A phenylalanine in a loop between two strands is the landmark of this site on elongation factor 1-beta, a protein that helps reload its partner eEF1A with GTP during translation. The strands nearby offer a mix of greasy and charged side chains, and a second loop lies off to one side. Our binder is a helical miniprotein of 92 residues. Every structure and binding outcome described here is a computer prediction, with no measurement behind it.

The target sequence: MGEVVALIRVMPTNILDDNQMEELKDKVKSRIKEPARLARIDIKDIAFGLRALDVTVVVPDAEGGVDPIAEDISSIEGVESAEVIDVGRI

The starting binder: MSEEELRRRVEEIILEFVRTGDAERLEREFRRLLDEAGSEEGKRRVVAQFKEAMVALGLLLKRLARSRRERRRSERLFKNLRDVFIRVMQAQ

A model of the two together, with the target as the first chain:
């Protein structure tokens, strides 16, 4: 019985400064609740000054549930999209 | 080539296209970058960076257009960019 590790790319609607990026990180953290856990959040330079959050979450295999997490994050004001871009089992 | 250097080179190629509308030059520079990559892994990194940069440009152009005229111009520009990308991918 294992866990699924997923990478969710969170794209803001606009270019955010460092303070705004930290605020977005906090909002994303608040949306990740048991049985899922947040493993890490990385800031990724995309292009033209636009940055994204690469959010790594771990979810119990039995729940099948990364998509609800991504959907919840996508509902945050100022988020353009939250897409699962990688999935692996551990 | 580092990921930061690759991103900057792709940005420069795309920004030149945004300034000039020169699709032929865009295509040549994209192909040149693919040739410089040399390896299959290097080529995959170049393609991935172009995709990411096009996504970012699309979002920013959508955000920055202030009039119907600007939106139409941005849409044409993006369509031409995507058409070049598709042409180069078909040749690979």
């Amino acid at each position: 019985m294992g866990e699924v590790v997923a990478l969710i790319r969170v794209m803001p609607t606009n270019i955010l400064d460092d303070n705004q990026m930290e605020e977005l990180k906090d909002k994303v953290k608040s949306r990740i609740k048991e049985p899922a856990r947040l493993a890490r959040i990385d800031i990724k330079d995309i292009a033209f000054g636009l940055r994204a959050l690469d959010v790594t979450v771990v979810v119990p295999d039995a729940e099948g549930g990364v998509d609800p997490i991504a959907e919840d994050i996508s509902s945050i004001e100022g988020v353009e999209s939250a897409e699962v871009i990688d999935v692996g089992r551990i | 080539m580092s990921e930061e250097e690759l991103r900057r080179r792709v940005e420069e190629i795309i920004l030149e296209f945004v300034r000039t509308g020169d699709a032929e030059r865009l295509e040549r520079e994209f192909r040149r970058l693919l040739d410089e990559a040399g390896s299959e892994e290097g080529k995959r990194r170049v393609v991935a960076q172009f995709k990411e940069a096009m996504v970012a440009l699309g979002l920013l152009l959508k955000r920055l257009a202030r009039s119907r005229r600007e939106r139409r111009r941005s849409e044409r520009l993006f369509k031409n960019l995507r058409d070049v990308f598709i042409r180069v991918m078909q040749a690979q």

That phenylalanine is the target's Phe48. From the binder's first helix, Glu11, Ile14 and Leu15 gather around it, while Arg7 pairs with the target's Asp45. From the third helix, Gln49 hydrogen bonds to the backbone of the target's Ile46, and Glu52 forms a salt bridge with the target's Arg9. Binder residues Ala53, Ala56, Leu59 and Leu60 add nonpolar contacts. Each round makes a mutation in the best design so far, which we call the template, and is judged against it.

Round one changes the binder's Arg7 to Asn, and computed binding goes down. The arginine lies against the target's Asp45 and forms a salt bridge with it, whereas asparagine keeps no lasting contact. It is probably too short to span the gap, and it has no charge to attract the aspartate.

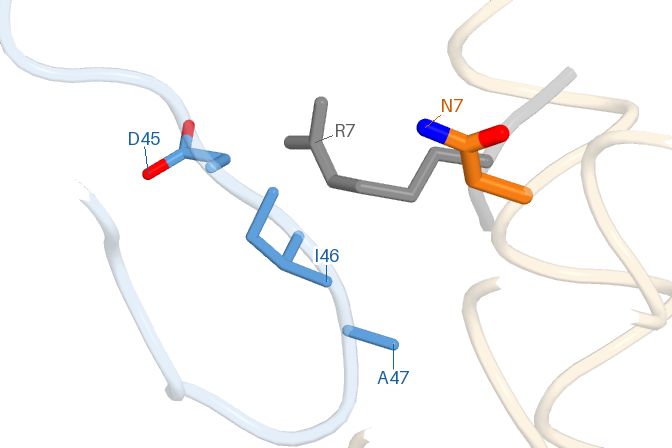
Arg7 to Asn beside the target's Asp45, Ile46 and Ala47, with the old side chain in gray, the new one in orange and target residues in blue. Each close-up shows one of several predicted models, with close polar atoms joined by dashes; the discussion ignores those that don't recur across predictions.

Next comes Glu11 to Met, also in the first helix. Computed binding goes down sharply. The glutamate rests against the target's Ala47 and Phe48 and hydrogen bonds to the Phe48 backbone. Methionine has similar reach but cannot make a comparable bond, which may be why the prediction no longer places the binder reliably.

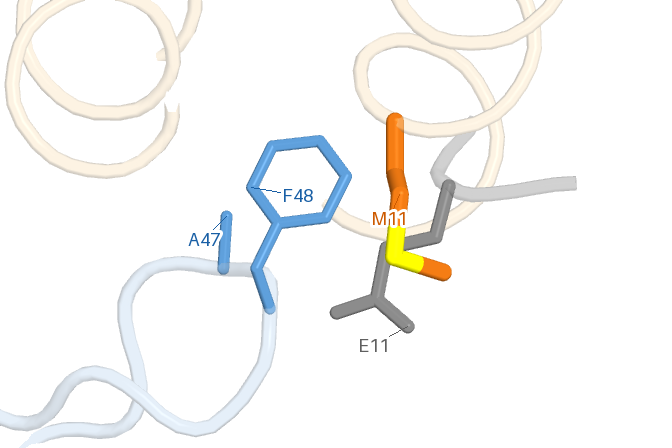
Glu11 to Met, shown with Ala47 and Phe48 of the target.

With Glu11 to Ile, computed binding again goes a long way down, and the binder's position is uncertain. A greasy residue might seem a natural neighbor for the target's Phe48. But an exposed backbone NH needs a partner once water is pushed away, and isoleucine has no oxygen to offer.

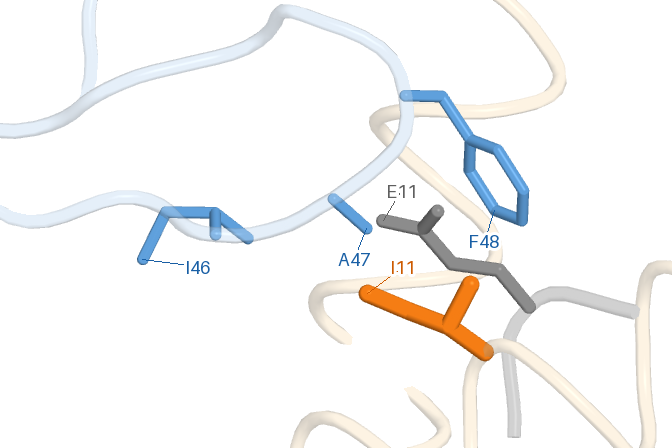
Glu11 to Ile next to the target's Ile46, Ala47 and Phe48.

Round four takes Ala56 to Arg in the binder's third helix, and computed binding goes down steeply. The alanine's methyl group sits against the target's Ala47 and Leu50. No dependable arrangement emerges with arginine, which suggests that this close, nonpolar contact has no room for a long, charged side chain.

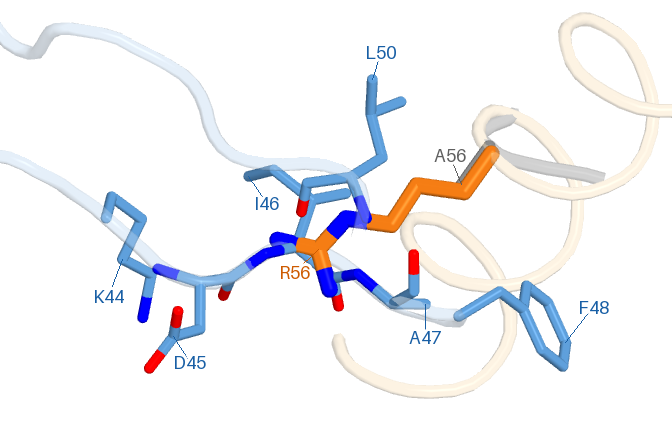
Ala56 to Arg, laid onto the earlier design's pose, with the target's Lys44 through Phe48 and Leu50.

Farther along that helix, Arg63 to Asn makes computed binding go up. The arginine only grazes the target's Thr13 and Asn14. Asparagine hydrogen bonds to the Thr13 backbone and to the target's Glu80, so its short amide appears to sit at a better distance from these polar groups. The design with Asn63 becomes the template.

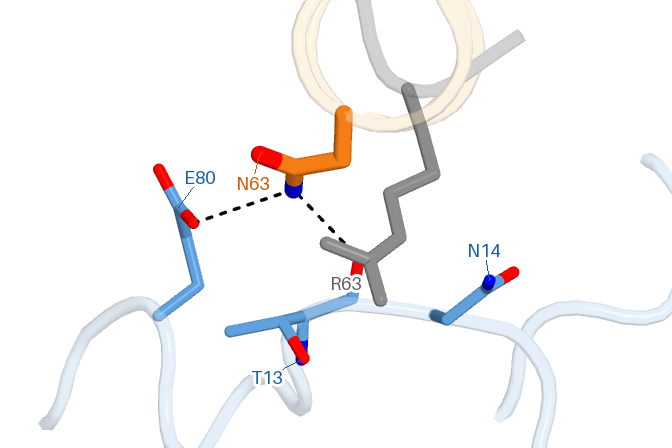
Arg63 to Asn near Thr13, Asn14 and Glu80 of the target.

Round six tries Glu11 to Val. Computed binding goes far down, and the model cannot settle on a placement for the binder. Three nonpolar side chains of different shapes have now fared alike here. The likeliest common cause is the loss of glutamate's hydrogen bond to the backbone of the target's Phe48.

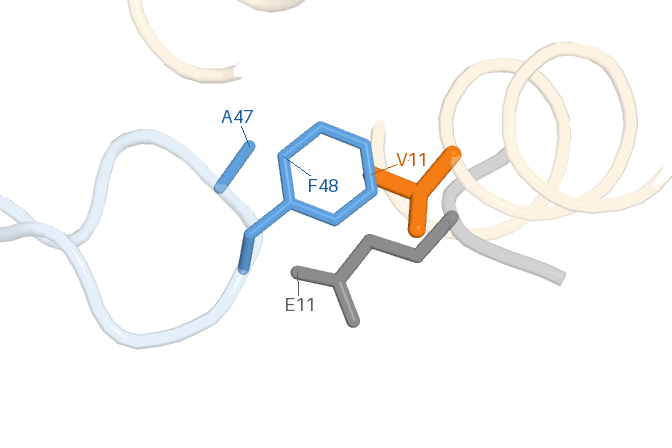
Glu11 to Val alongside the target's Ala47 and Phe48.

When the mutation is Ala56 to Ile, computed binding goes down heavily. Isoleucine is chemically well matched to the target's Ala47 and Leu50, which the alanine touches, yet it leaves the complex as uncertain as arginine does. That points to size as the problem: a bulkier residue probably holds the helix away from the target.

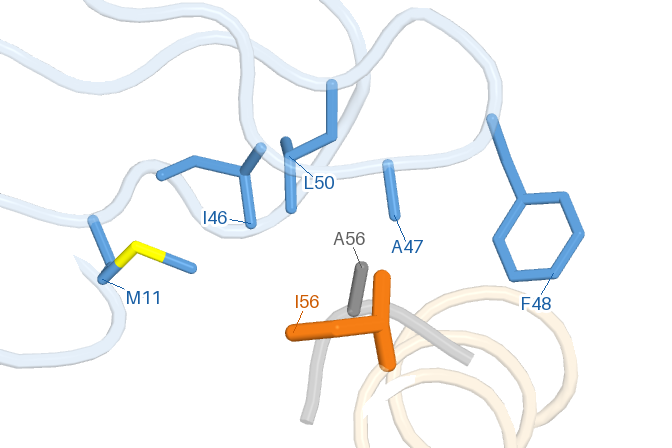
Ala56 to Ile among the target's Met11, Ile46, Ala47, Phe48 and Leu50.

Glu52 to Pro, in the third helix, sends computed binding down by a wide margin. The salt bridge to the target's Arg9 gives way to a contact with its Ile46. The binder's Val55 picks up the target's Met11, but Leu59 loses it, Ala53 comes off Phe48, and Arg7 no longer forms its salt bridge with Asp45. Proline lacks the backbone NH that a helix relies on, so a distorted helix could explain such scattered changes.

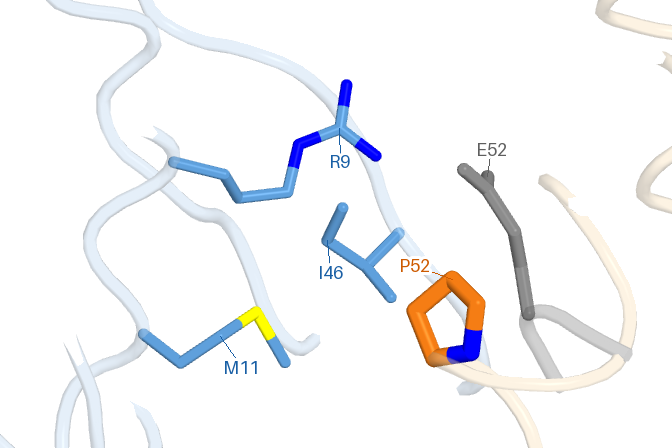
Glu52 to Pro with the target's Arg9, Met11 and Ile46.

Round nine trims the binder's Leu15 to Ala, and computed binding goes down. Leucine lies against the ring of the target's Phe48, while alanine makes no consistent contact. The shorter side chain presumably leaves part of that ring uncovered, giving up some of the benefit of burying it.

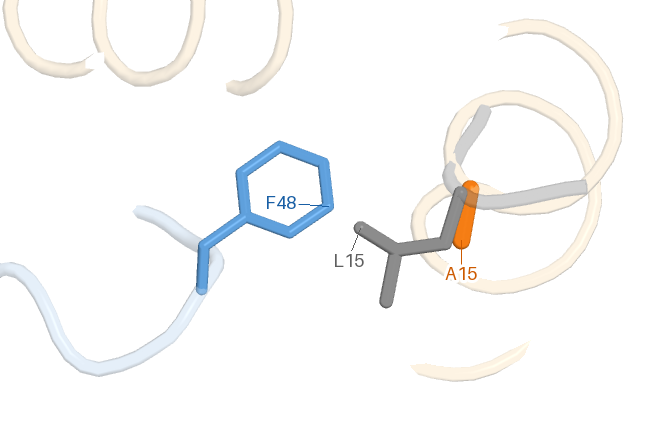
Leu15 to Ala beside Phe48 of the target.

Reversing a charge with Arg7 to Glu brings computed binding down. Glutamate loses the arginine's contact and salt bridge with the target's Asp45, and the binder's Gln49 also lets go of the Ile46 backbone. Repulsion between the two acids may contribute. Since neutral asparagine also does worse here, though, the simpler reading is that the long, positive side chain is missed.

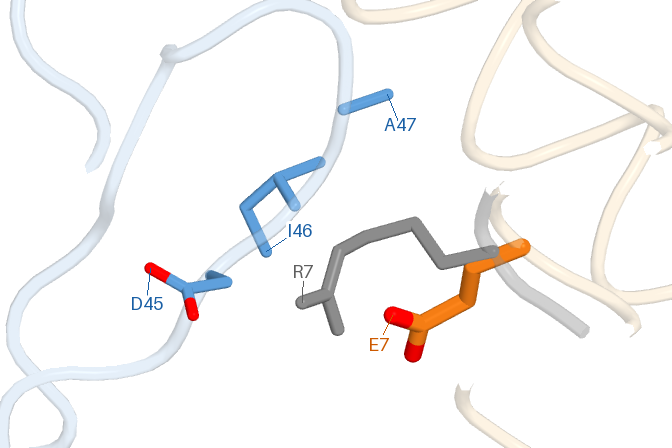
Arg7 to Glu near the target's Asp45, Ile46 and Ala47.

In round eleven, Leu64 to Ile, computed binding goes down. The leucine merely brushes the target's Asn14, and isoleucine has no persistent contact. Next door, the binder's Asn63 loses its hydrogen bond to the target's Glu80. Branching closer to the backbone may nudge this part of the helix, but the contacts give only a partial explanation.

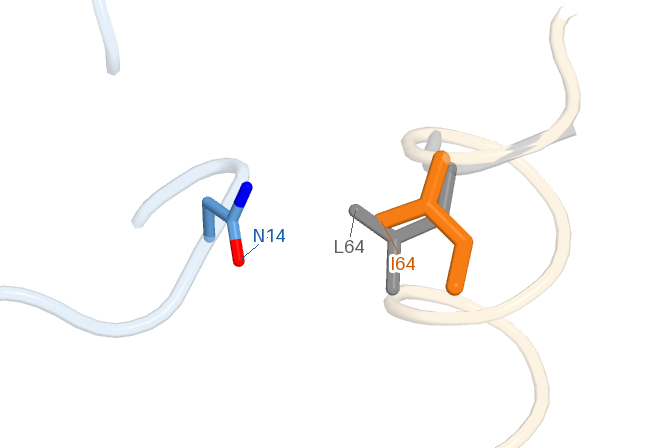
Leu64 to Ile, drawn with the target's Asn14.

The binder's Leu59 to Phe follows, and computed binding goes down drastically. In the template, this third-helix leucine nestles among the target's Met11, Thr13, Leu50 and Glu80. With phenylalanine there is no trustworthy model of the complex. The broad, rigid ring is probably more than the space can take.

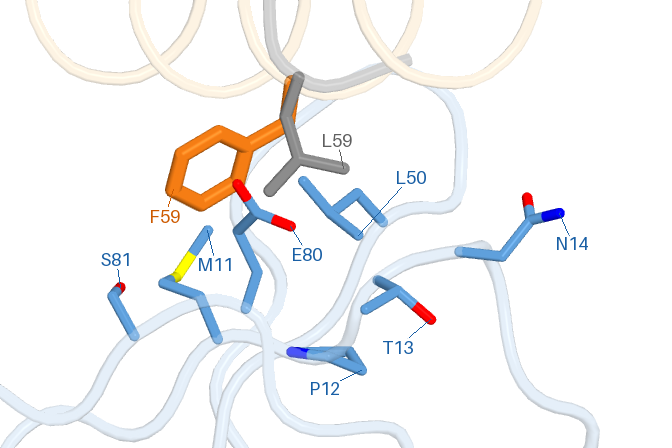
Leu59 to Phe with the target's Met11 through Asn14, Leu50, Glu80 and Ser81.

For Leu59 to Lys, computed binding also goes down a great deal, and the binder finds no clear place to sit. Lysine could in principle pair with the target's Glu80. It would also bring a charge close to Met11 and Leu50, where the cost of shedding water likely outweighs any such gain.

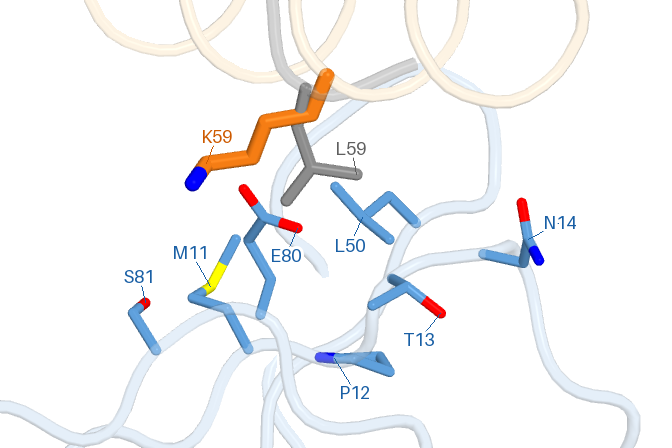
Leu59 to Lys amid the target's Met11 through Asn14, Leu50, Glu80 and Ser81.

Round fourteen swaps Leu59 to Ile, and computed binding goes up. Isoleucine touches the same target residues as leucine: Met11, Thr13, Leu50 and Glu80. The one addition is that the binder's Asn63 now rests against Thr13. With size and greasiness unchanged, the gain seems to come from a subtly better shape. Ile59 joins Asn63 in the template.

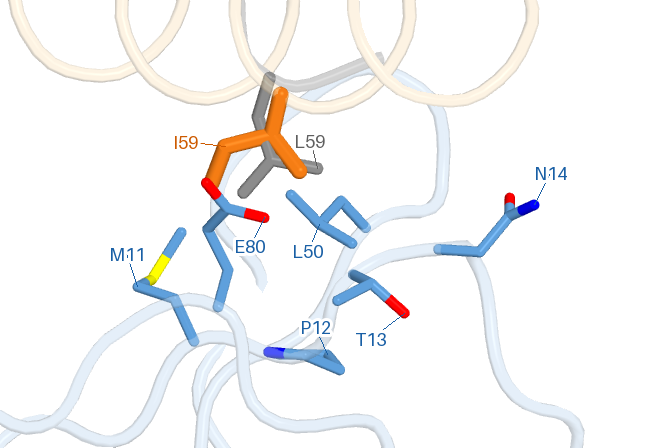
Leu59 to Ile with Met11 through Asn14, Leu50 and Glu80 of the target.

Computed binding goes down with the next mutation, Glu52 to Arg. The new arginine lies against the target's Ile46 instead of pairing with its Arg9. Meanwhile the binder's Ile59 loses touch with Leu50, and Asn63 drops its hydrogen bond to Glu80. A positive charge facing Arg9 is plausibly pushed aside, leaving little to make up for the salt bridge.

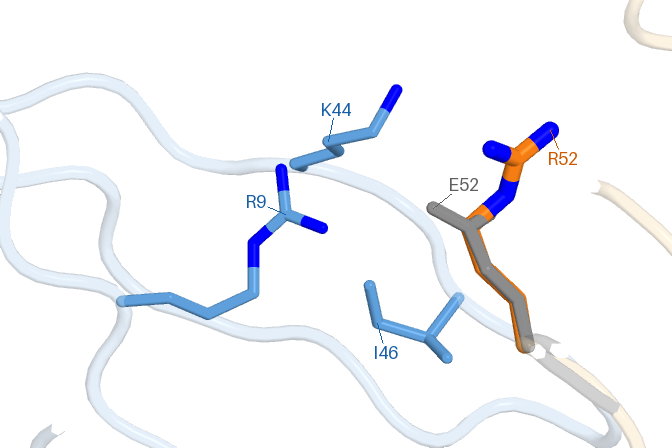
Glu52 to Arg near the target's Arg9, Lys44 and Ile46.

Round sixteen changes Glu52 to Trp, and computed binding goes up. The salt bridge is gone here too, but the indole ring spreads across the target's Arg9, Met11, Glu83 and Ile85. Elsewhere, the binder's Lys51 gains a salt bridge with Glu83, Val55 meets Met11, and Arg7 reaches Ile46. Ala53 slips off Phe48, and Asn63 gives up its packing against Thr13 and its bond to Glu80. Covering the strands with a large, flat side chain appears to be worth more than everything surrendered. Trp52 is carried into the template.

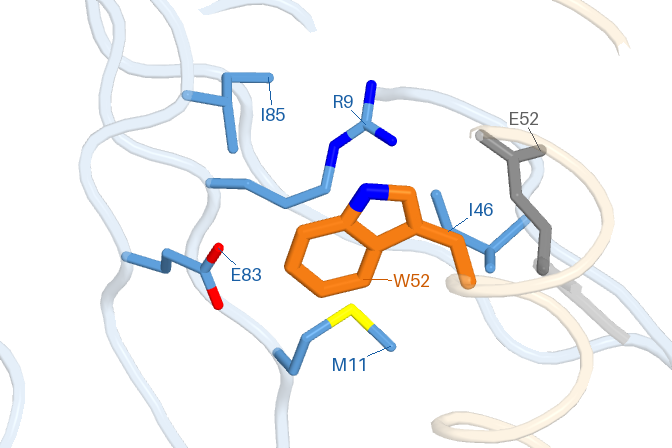
Glu52 to Trp with the target's Arg9, Met11, Ile46, Glu83 and Ile85.

With Glu75 to Lys, in the binder's fourth helix, computed binding stays about level. Neither side chain keeps any contact with the target, so the charge reversal is probably too far away to matter. The template keeps Glu75.

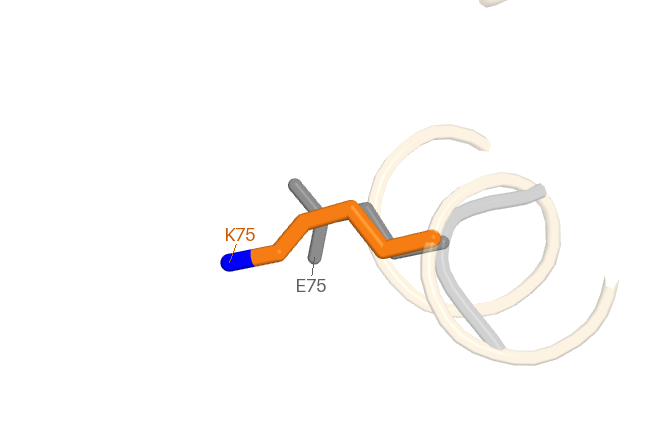
Glu75 to Lys, with no target residue near enough to be drawn.

The best design overall is the one from round sixteen, carrying Arg63 to Asn, Leu59 to Ile and Glu52 to Trp. Its computed binding is far above that of the starting binder, and its interface is predicted with confidence.

The final binder: MSEEELRRRVEEIILEFVRTGDAERLEREFRRLLDEAGSEEGKRRVVAQFKWAMVALGILLKNLARSRRERRRSERLFKNLRDVFIRVMQAQ

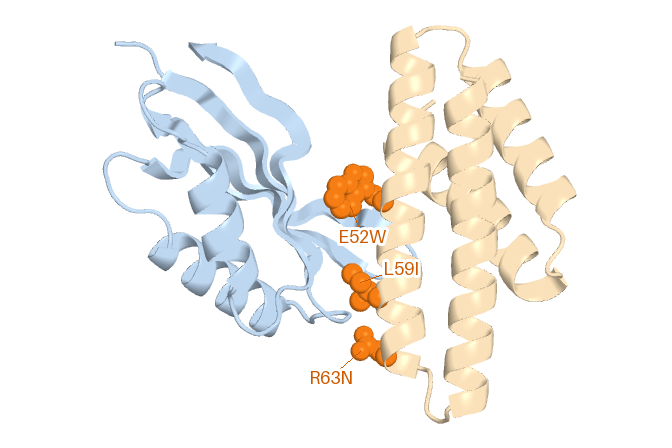
The whole final complex, with the target in pale blue, the binder in pale orange and the side chains that differ from the start as orange spheres.

So what does this target want? Around its Phe48, the predictions favor a nonpolar cradle, supplied by the binder's Ile14, Leu15, Leu57 and Leu60, together with Glu11 to hydrogen bond to the loop's backbone. Beside the target's Asp45, they prefer arginine at binder position 7, although in the final model it makes packing contacts rather than a salt bridge. The binder's Gln49 holds the Ile46 backbone nearby.

Along the third helix, the predictions favor a close match of size and chemistry. Position 52 does best with a broad aromatic ring over the target's Arg9, Met11, Glu83 and Ile85. Position 56 needs to stay tiny against Leu50, and position 59 suits a medium aliphatic residue, with isoleucine ahead of leucine. Position 63 benefits from a short amide that can hydrogen bond to the target's Thr13 and Asn14. The binder's Lys51 and Lys62 pair with Glu83 and Glu80 in the final model, though neither is tested by mutation.

The largest predicted losses come from a nonpolar residue at binder position 11, proline at 52, extra bulk at 56, and phenylalanine or lysine at 59. The predictions also argue against replacing Arg7 with Asn or Glu, shortening Leu15, placing a positive charge at 52, and exchanging Leu64 for isoleucine.